# Fitting a minibinder to the loops of a transglycosylase SLT domain

A binder at this site has to grip a surface made largely of loops, where greasy side chains sit among charges and exposed backbone. The chemical problem is to cover the hydrophobic patches without stranding the polar groups beside them. The target is a transglycosylase SLT domain-containing protein from Verrucomicrobiota, and the binder has 64 residues.

Target sequence: MPPATIIDVRRRRPKRRWLRWLLLLIVIDAAAFYWWWNNQVERRYNGIIRDAAAEFGVEYALIKAVIWQESRFDEKAVGQAGEIGLMQLMELAAFEWADEHGVHDFEHAHVFDPRTNILAGTYYLKTRLARYPRADDPLPYALADYNAGRAHVLRWAKEAARTNSALFLQNMDYPGTRRYIDQVTQRRDHYR

Starting binder: QFPPLEFSEAEGRAIIARLMRNYARADPEGRYRLYRLSRRLREKADLKGEADPERRYEAEQAAA

Backbone model:
């Protein structure tokens, strides 16, 4: 028969094991709250994204993936080159939308407004998608155009890479832009 | 009708804080664009006083 002292030591150990279970529950609850909070942030703009998708014929999941990649849904984000808001719009990109839609008295800072930003950014994305109709998949080209600019896309899209997106991706010498395309594409698949 | 450009003082300060975080990492052209944007936000949000990063930026550039 075990001595009573050994039994008393074992009873004290359950208190420490119970405390560890309490700490695990706190961690699980914090993780669940963090996950829930991130989902609320991502949902905030869903209505505007659907409106822009319908207006411009751009896939909802793609628009949402670009917003996630560009700003993590921070409507007040400002990039190092002066990119503004949810879709990180440069002044020239924002003015392409404003000029096409007859918007007067437009300023770059107007795209801090979430609706204006998503409409202008989705229009910009639409026009980049439309530039590559002969590609087997226009998305890598359009995302490279969005991120790095047309001059670099034309340099990478030479010969067979003009129509073969796998060759186009191989020609890219900007690791950051290749990563951008991969991350947006994976995130889009997540939102489908 | 395009909505008027409006920012509260709190919104203006939050955006300026984001501008200043990227200022040091920006190249000279990017720094100029961030400065211009900060100036425009100060005008629209009517920001005043010692917590005005645009005026601090201008003073730092002028002292150089």
């Amino acid at each position: 028969m075990p001595p009573a002292t050994i039994i008393d030591v074992r009873r004290r150990r359950p208190k420490r094991r119970w405390l560890r279970w309490l700490l695990l529950l706190i961690v699980i609850d914090a993780a669940a709250f963090y996950w829930w909070w991130n989902n609320q942030v991502e949902r905030r703009y869903n209505g505007i994204i659907r409106d822009a998708a319908a207006e411009f014929g751009v896939e909802y999941a793609l628009i949402k993936a670009v917003i996630w990649q560009e700003s993590r849904f921070d409507e007040k984000a400002v990039g190092q080159a002066g990119e503004i808001g949810l879709m990180q719009l440069m002044e020239l990109a924002a003015f392409e939308w404003a000029d096409e839609h007859g918007v007067h008295d437009f300023e770059h800072a107007h795209v801090f407004d979430p609706r204006t930003n998503i409409l202008a950014g989705t229009y910009y994305l639409k026009t980049r998608l439309a530039r590559y109709p002969r590609a087997d998949d226009p998305l890598p080209y359009a995302l490279a155009d969005y991120n790095a600019g047309r001059a670099h896309v034309l340099r990478w899209a030479k010969e067979a890479a003009r129509t073969n997106s796998a060759l186009f991706l191989q020609n890219m010498d900007y690791p950051g832009t290749r990563r951008y395309i991969d991350q947006v594409t994976q995130r889009r698949d997540h939102y489908r | 009708q395009f909505p008027p450009l409006e920012f509260s003082e709190a919104e203006g300060r939050a955006i300026i804080a984001r501008l200043m975080r990227n200022y040091a990492r920006a190249d000279p052209e990017g720094r100029y664009r961030l400065y211009r944007l900060s100036r425009r936000l100060r005008e629209k949000a009517d920001l005043k006083g010692e917590a005005d990063p645009e005026r601090r930026y201008e003073a730092e550039q002028a002292a150089a």

Every structure and binding effect described here is computed, with none measured. Each trial mutates the template, meaning the best design so far, and is judged against it.

## Between the binder's helices and the target's loops

Trial 1 is L19A, in the binder's first helix, where Leu19 rests against the target's Val78. The mutation is predicted to favor binding and enters the template. Ala19 still touches Val78, and the binder's Arg18 now reaches it too. Leucine's particular shape may have kept the helix from settling there.

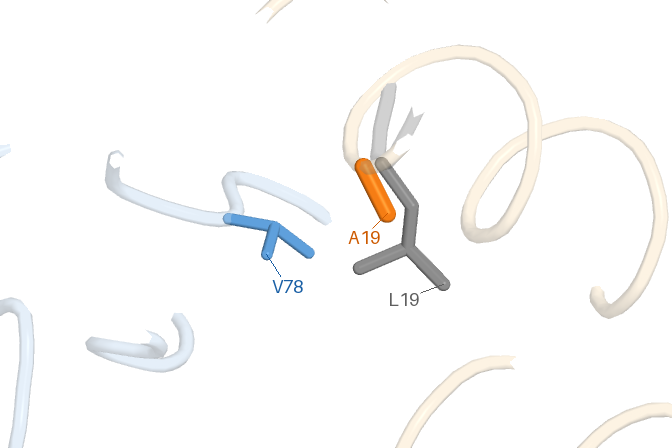
L19A beside the target's Val78, with the old side chain gray, the new one orange and target residues blue. Each close-up shows one of several predicted models, with close polar atoms joined by dashes; the text goes by what most predictions agree on, which may be fewer bonds.

Trial 2 makes G30L in the second helix, where glycine only grazes the target's Gln80 and Ala81. Swapped into the template, it severely impairs predicted binding, and no reliable bound arrangement emerges. Glycine has no side chain, so the likely explanation is that the loop passes too close to admit a leucine.

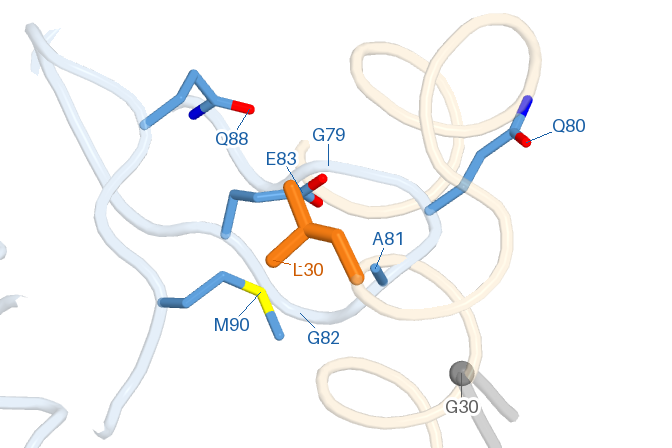
G30L overlaid on the template's pose, near the target's Gln80, Ala81 and Gly82.

Trial 3 combines R18Y+L34H. The binder's Arg18 forms a salt bridge with the target's Asp74 and lies against Lys76 and Val78, while Leu34 brushes the loop from Val78 to Gly82. Predicted engagement fades sharply, leaving no convincing complex. Tyrosine cannot replace the charge pairing, and histidine brings a polar ring to the loop, so either could be responsible.

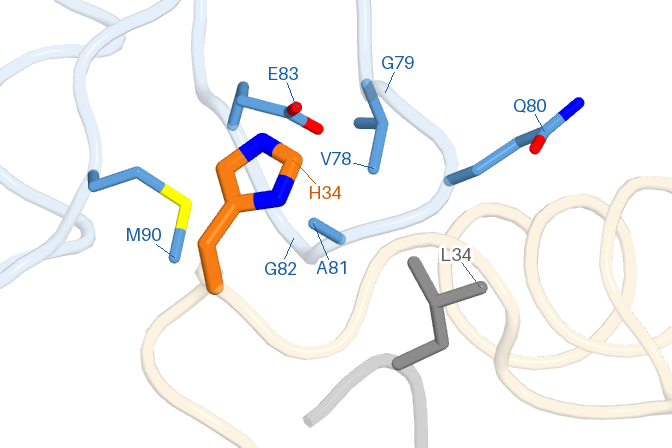
L34H set on the template's pose, beside the target's Val78 to Glu83.

## Along the second helix

Trial 4 tries R40E+L41F. The binder's Arg40 pairs with the target's Glu107, and Leu41 has no lasting target contact. Together the mutations strongly disfavor binding in the prediction, and the binder's placement becomes uncertain. Turning a salt bridge into two facing negative charges is a plausible cause, though the larger ring at 41 may contribute.

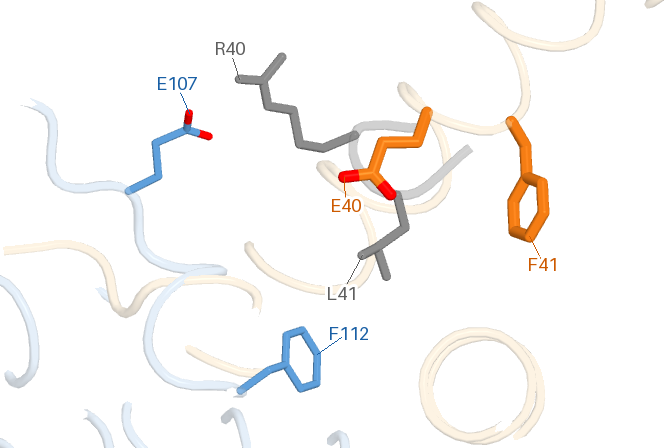
R40E+L41F overlaid on the template's pose, with the target's Glu107 and Phe112.

Trial 5, L37R, replaces a leucine nestled against the target's Val78 and Phe112. Modelled binding is badly impaired, with no trustworthy fit. Arginine would put a charge between hydrophobic side chains, probably giving up water without finding a partner.

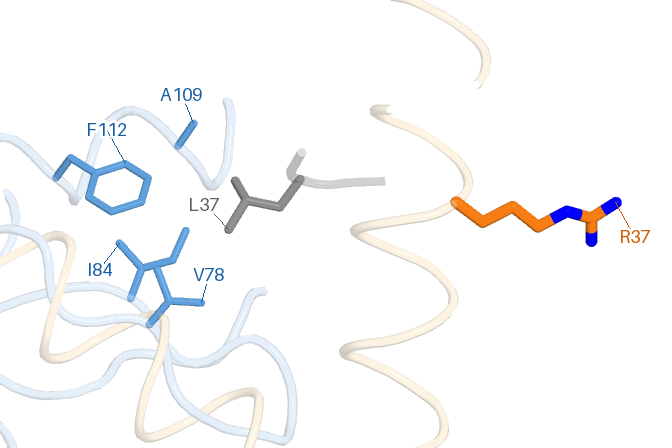
L37R placed on the template's pose, among the target's Val78, Ile84, Ala109 and Phe112.

Trial 6 is R33K. The binder's Arg33 hydrogen-bonds to the backbone of the target's Ala81 and leans on Met90. This variant's predicted engagement falls steeply, and it finds no dependable docking position. Since lysine keeps the charge, what matters is probably arginine's reach and its flat guanidinium group, which donates hydrogen bonds in several directions.

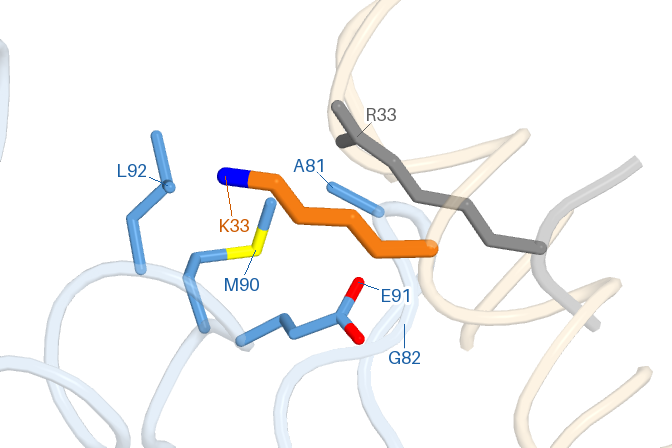
R33K on the template's pose, near the target's Ala81 and Met90.

## The opening loop and the contacts around Gln80

Trial 7 pairs L5P+R25Y. Leu5, in the binder's opening loop, lies across the target's Glu107, Ala109 and His110, while Arg25 in the first helix skims Gln80. The pair is computed to disfavor binding heavily, yielding no credible complex. Proline shortens the side chain and constrains the backbone, which could dislodge the loop, but the tyrosine's effect cannot be separated out.

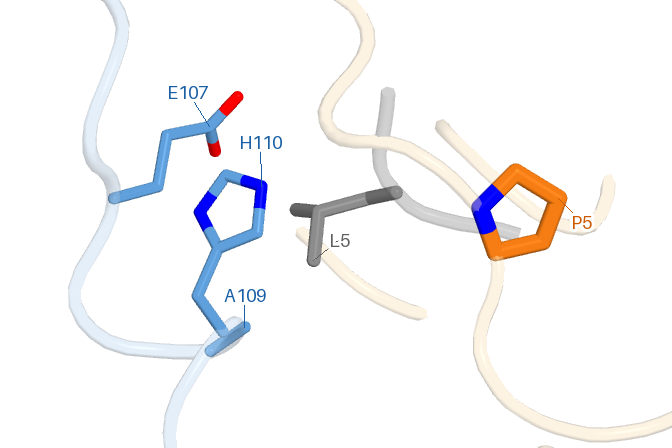
L5P overlaid on the template's pose, facing the target's Glu107, Ala109 and His110.

Trial 8 makes Q1S+R25I+L34F. The binder's Gln1 has no stable target contact, Arg25 just reaches the target's Gln80, and Leu34 lightly touches the same loop. In the template, these changes greatly impair predicted binding, and the binding mode is unresolved. A rigid ring at 34 may crowd the loop, although no mutation is isolated here.

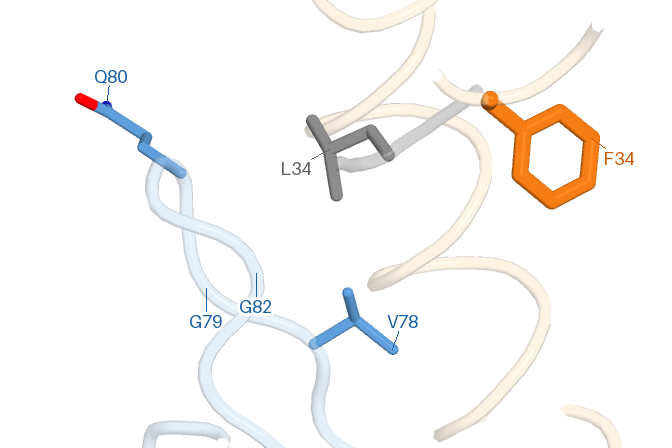
L34F set on the template's pose, beside the target's Val78, Gly79, Gln80 and Gly82.

## The first helix, from Lys76 to Gln80

Trial 9 is N22S. The binder's Asn22 hydrogen-bonds to the backbone of the target's Val78 and touches Gly79 and Gln80. Engagement is expected to intensify, so Ser22 joins the template. Serine keeps the hydrogen bond and the Gln80 contact, perhaps making the same bond with less bulk against the loop.

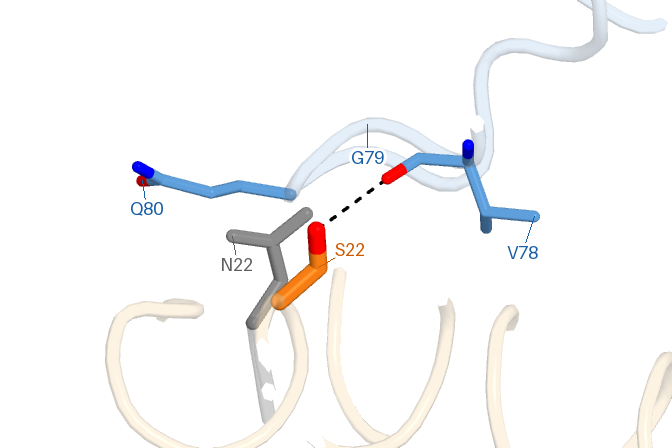
N22S next to the target's Val78, Gly79 and Gln80.

Trial 10, E11D, shortens an acidic side chain lying against the target's Lys76. Its predicted influence on binding is about neutral, and the template keeps Glu11. Aspartate does add a salt bridge to Lys76, but such a pair may earn little when water already satisfies both charges.

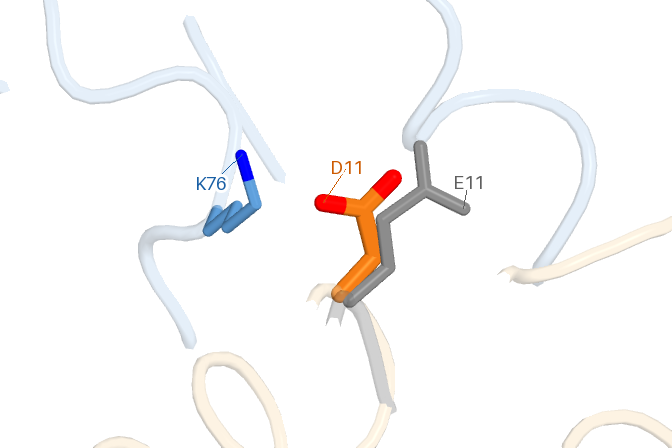
E11D alongside the target's Lys76.

Trial 11 combines A19I+L41I. The binder's Ala19 touches the target's Val78, and Leu41, in the second helix, makes no consistent contact. The changes boost predicted binding, and both are carried forward. Ile19 stays on Val78, Ile41 now meets the target's Phe112, and the binder's Leu34 settles against Gln80. Isoleucine branches closer to the backbone than leucine and may fill these spaces more neatly, though neither mutation can claim the gain alone.

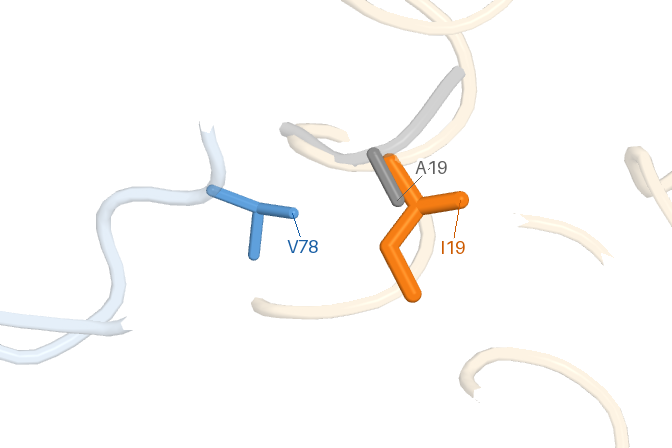
A19I against the target's Val78.

Trial 12, I19F, replaces the isoleucine resting on the target's Val78. The variant's modelled engagement fades dramatically. Phe19 reaches both Val78 and Phe112, but the binder's Leu37 loses those same residues and shifts to the target's Gly82 and His108. The binder's Leu34 also leaves Gln80, while Arg18 gains a hydrogen bond to the Lys76 backbone. The ring appears to take space that the second helix needs.

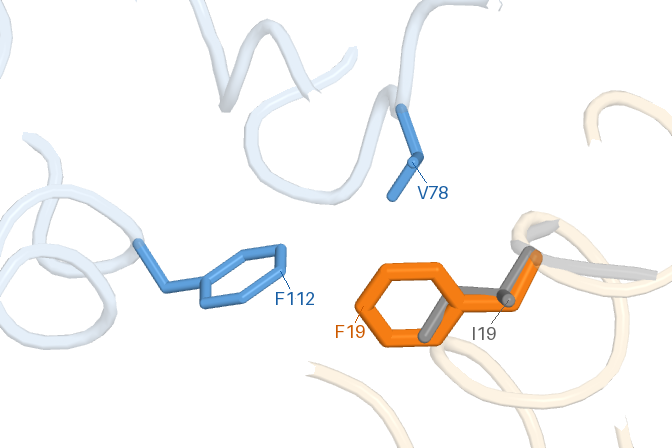
I19F with the target's Val78 and Phe112.

## The aromatic patch and the polar rim

Trial 13 makes F2L+E11D+D52E. The binder's Phe2 sits among the target's Trp97, Val103, Phe106, His110 and Thr116, with a backbone hydrogen bond to His104. Glu11 touches the target's Lys76, and Asp52, in the third helix, has no steady partner on the target. The combination is predicted to favor binding and becomes the template.

Leu2 gives up Trp97 and the His104 bond but keeps the rest, Asp11 forms its salt bridge with Lys76, and Glu52 remains out of contact. The binder's Pro3 also loses a backbone hydrogen bond to His110, and Arg18 leaves Val78. These contacts do not explain the gain. E11D was neutral alone, which points tentatively to the other mutations or to a combined effect.

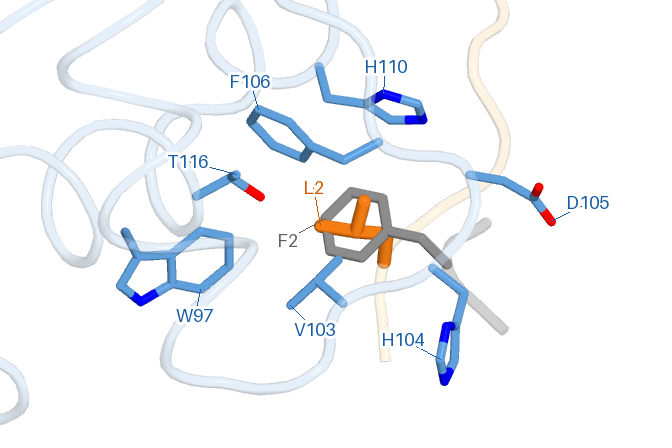
F2L in the patch formed by the target's Trp97, Val103, Phe106, His110 and Thr116.

Trial 14, R25A, trims an arginine that now rests on the target's Gln80. The swap leaves predicted binding essentially unaltered, and Arg25 stays. Alanine still touches Gln80, suggesting that arginine's long, charged end adds little here.

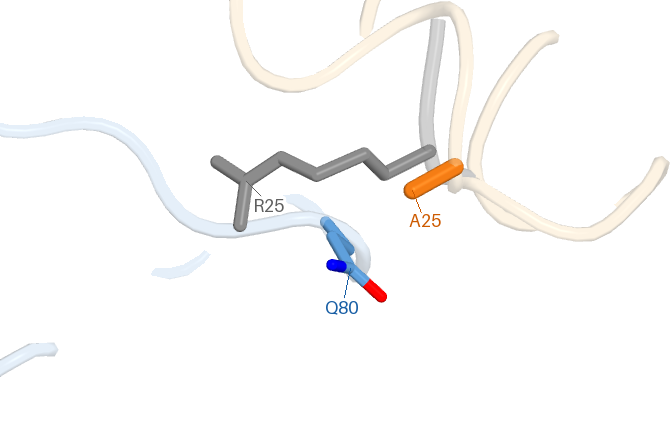
R25A beside the target's Gln80.

Trial 15 joins L5M+R18E. The binder's Leu5 covers the target's Glu107, Ala109 and His110, while Arg18 lies along Lys76 and pairs with Asp74. Predicted engagement fades, and the template stands. Met5 preserves leucine's contacts, whereas Glu18 touches Val78 and puts a negative charge near Asp74. Trading attraction for repulsion is the likelier cause, though it is not tested alone.

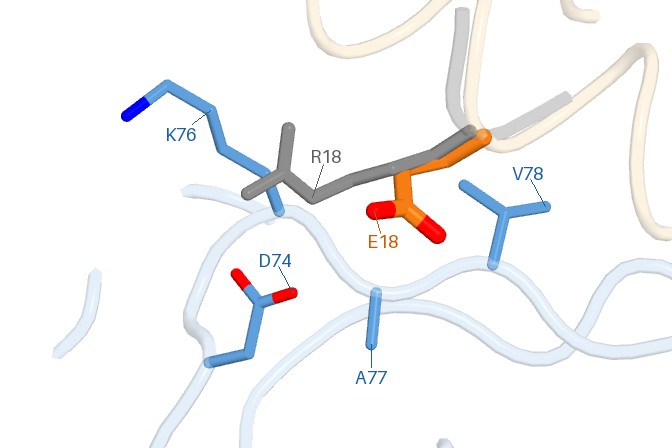
R18E near the target's Asp74, Lys76, Ala77 and Val78.

Trial 16 is L34Q, at the leucine lying against the target's Gln80. It strongly disfavors binding in the model, with no well-defined complex. Glutamine is similar in size but polar, so the position seems to need leucine's hydrophobic shape, perhaps partly to support the binder's own helices. That would also fit the earlier variants carrying histidine or phenylalanine here.

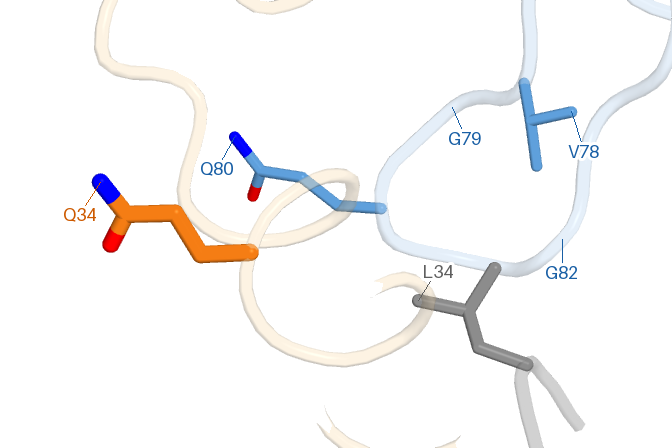
L34Q overlaid on the template's pose, by the target's Val78, Gly79, Gln80 and Gly82.

Trial 17 tries L2H+I15V. The binder's Leu2 contacts the target's Val103, Phe106, His110 and Thr116, and Ile15 touches Lys76 and Phe112. The changes impair predicted binding and are dropped. His2 loses Phe106 and Thr116, while Val15 keeps its partners. A polar ring probably suits this patch less well, although the smaller valine may also cost something.

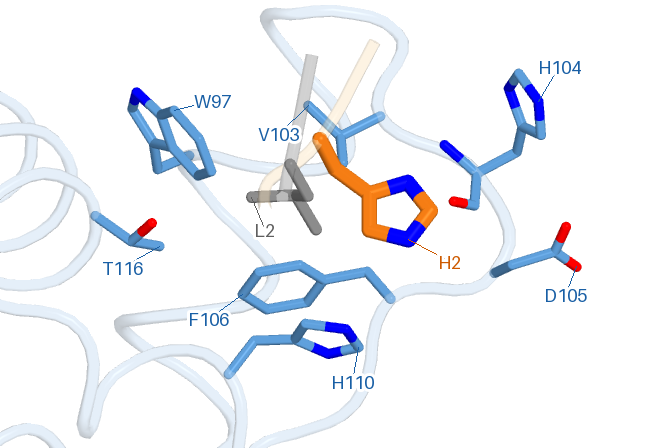
L2H near the target's Val103, Phe106, His110 and Thr116.

## The whole interface

The best design comes from trial 13 and differs from the start by F2L+E11D+L19I+N22S+L41I+D52E. It is predicted to bind far better than the starting binder, with a confidently modelled interface.

Final binder: QLPPLEFSEADGRAIIARIMRSYARADPEGRYRLYRLSRRIREKADLKGEAEPERRYEAEQAAA

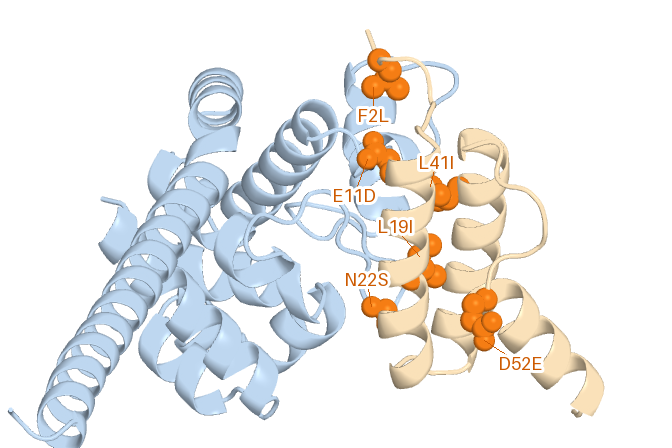
The final complex, with the target pale blue, the binder pale orange and side chains that differ from the start as orange spheres.

The predictions favor aliphatic side chains over the target's Val78 and Phe112, supplied by the binder's Ile15, Ile19, Leu37 and Ile41. Leu34 supports the contact with the target's Gln80, while Leu2 and Leu5 cover the surface around its Phe106, Ala109 and His110. Close to the target's Val78 to Gly82 loop, they favor small residues: a hydrogen-bonding serine at binder position 22 and glycine at 30.

Among polar contacts, the models prefer the binder's Arg33 at the backbone of the target's Ala81. They also support keeping Arg18 opposite Asp74 and Arg40 opposite Glu107, though both were changed only in combinations. Binder position 11 accepts either acid, and 25 tolerates alanine.

The predictions argue against an aromatic ring at 19, bulk at 30, lysine at 33, a polar side chain at 34 and a charge at 37. Less certainly, they discourage acids at 18 or 40, histidine at 2 and proline at 5.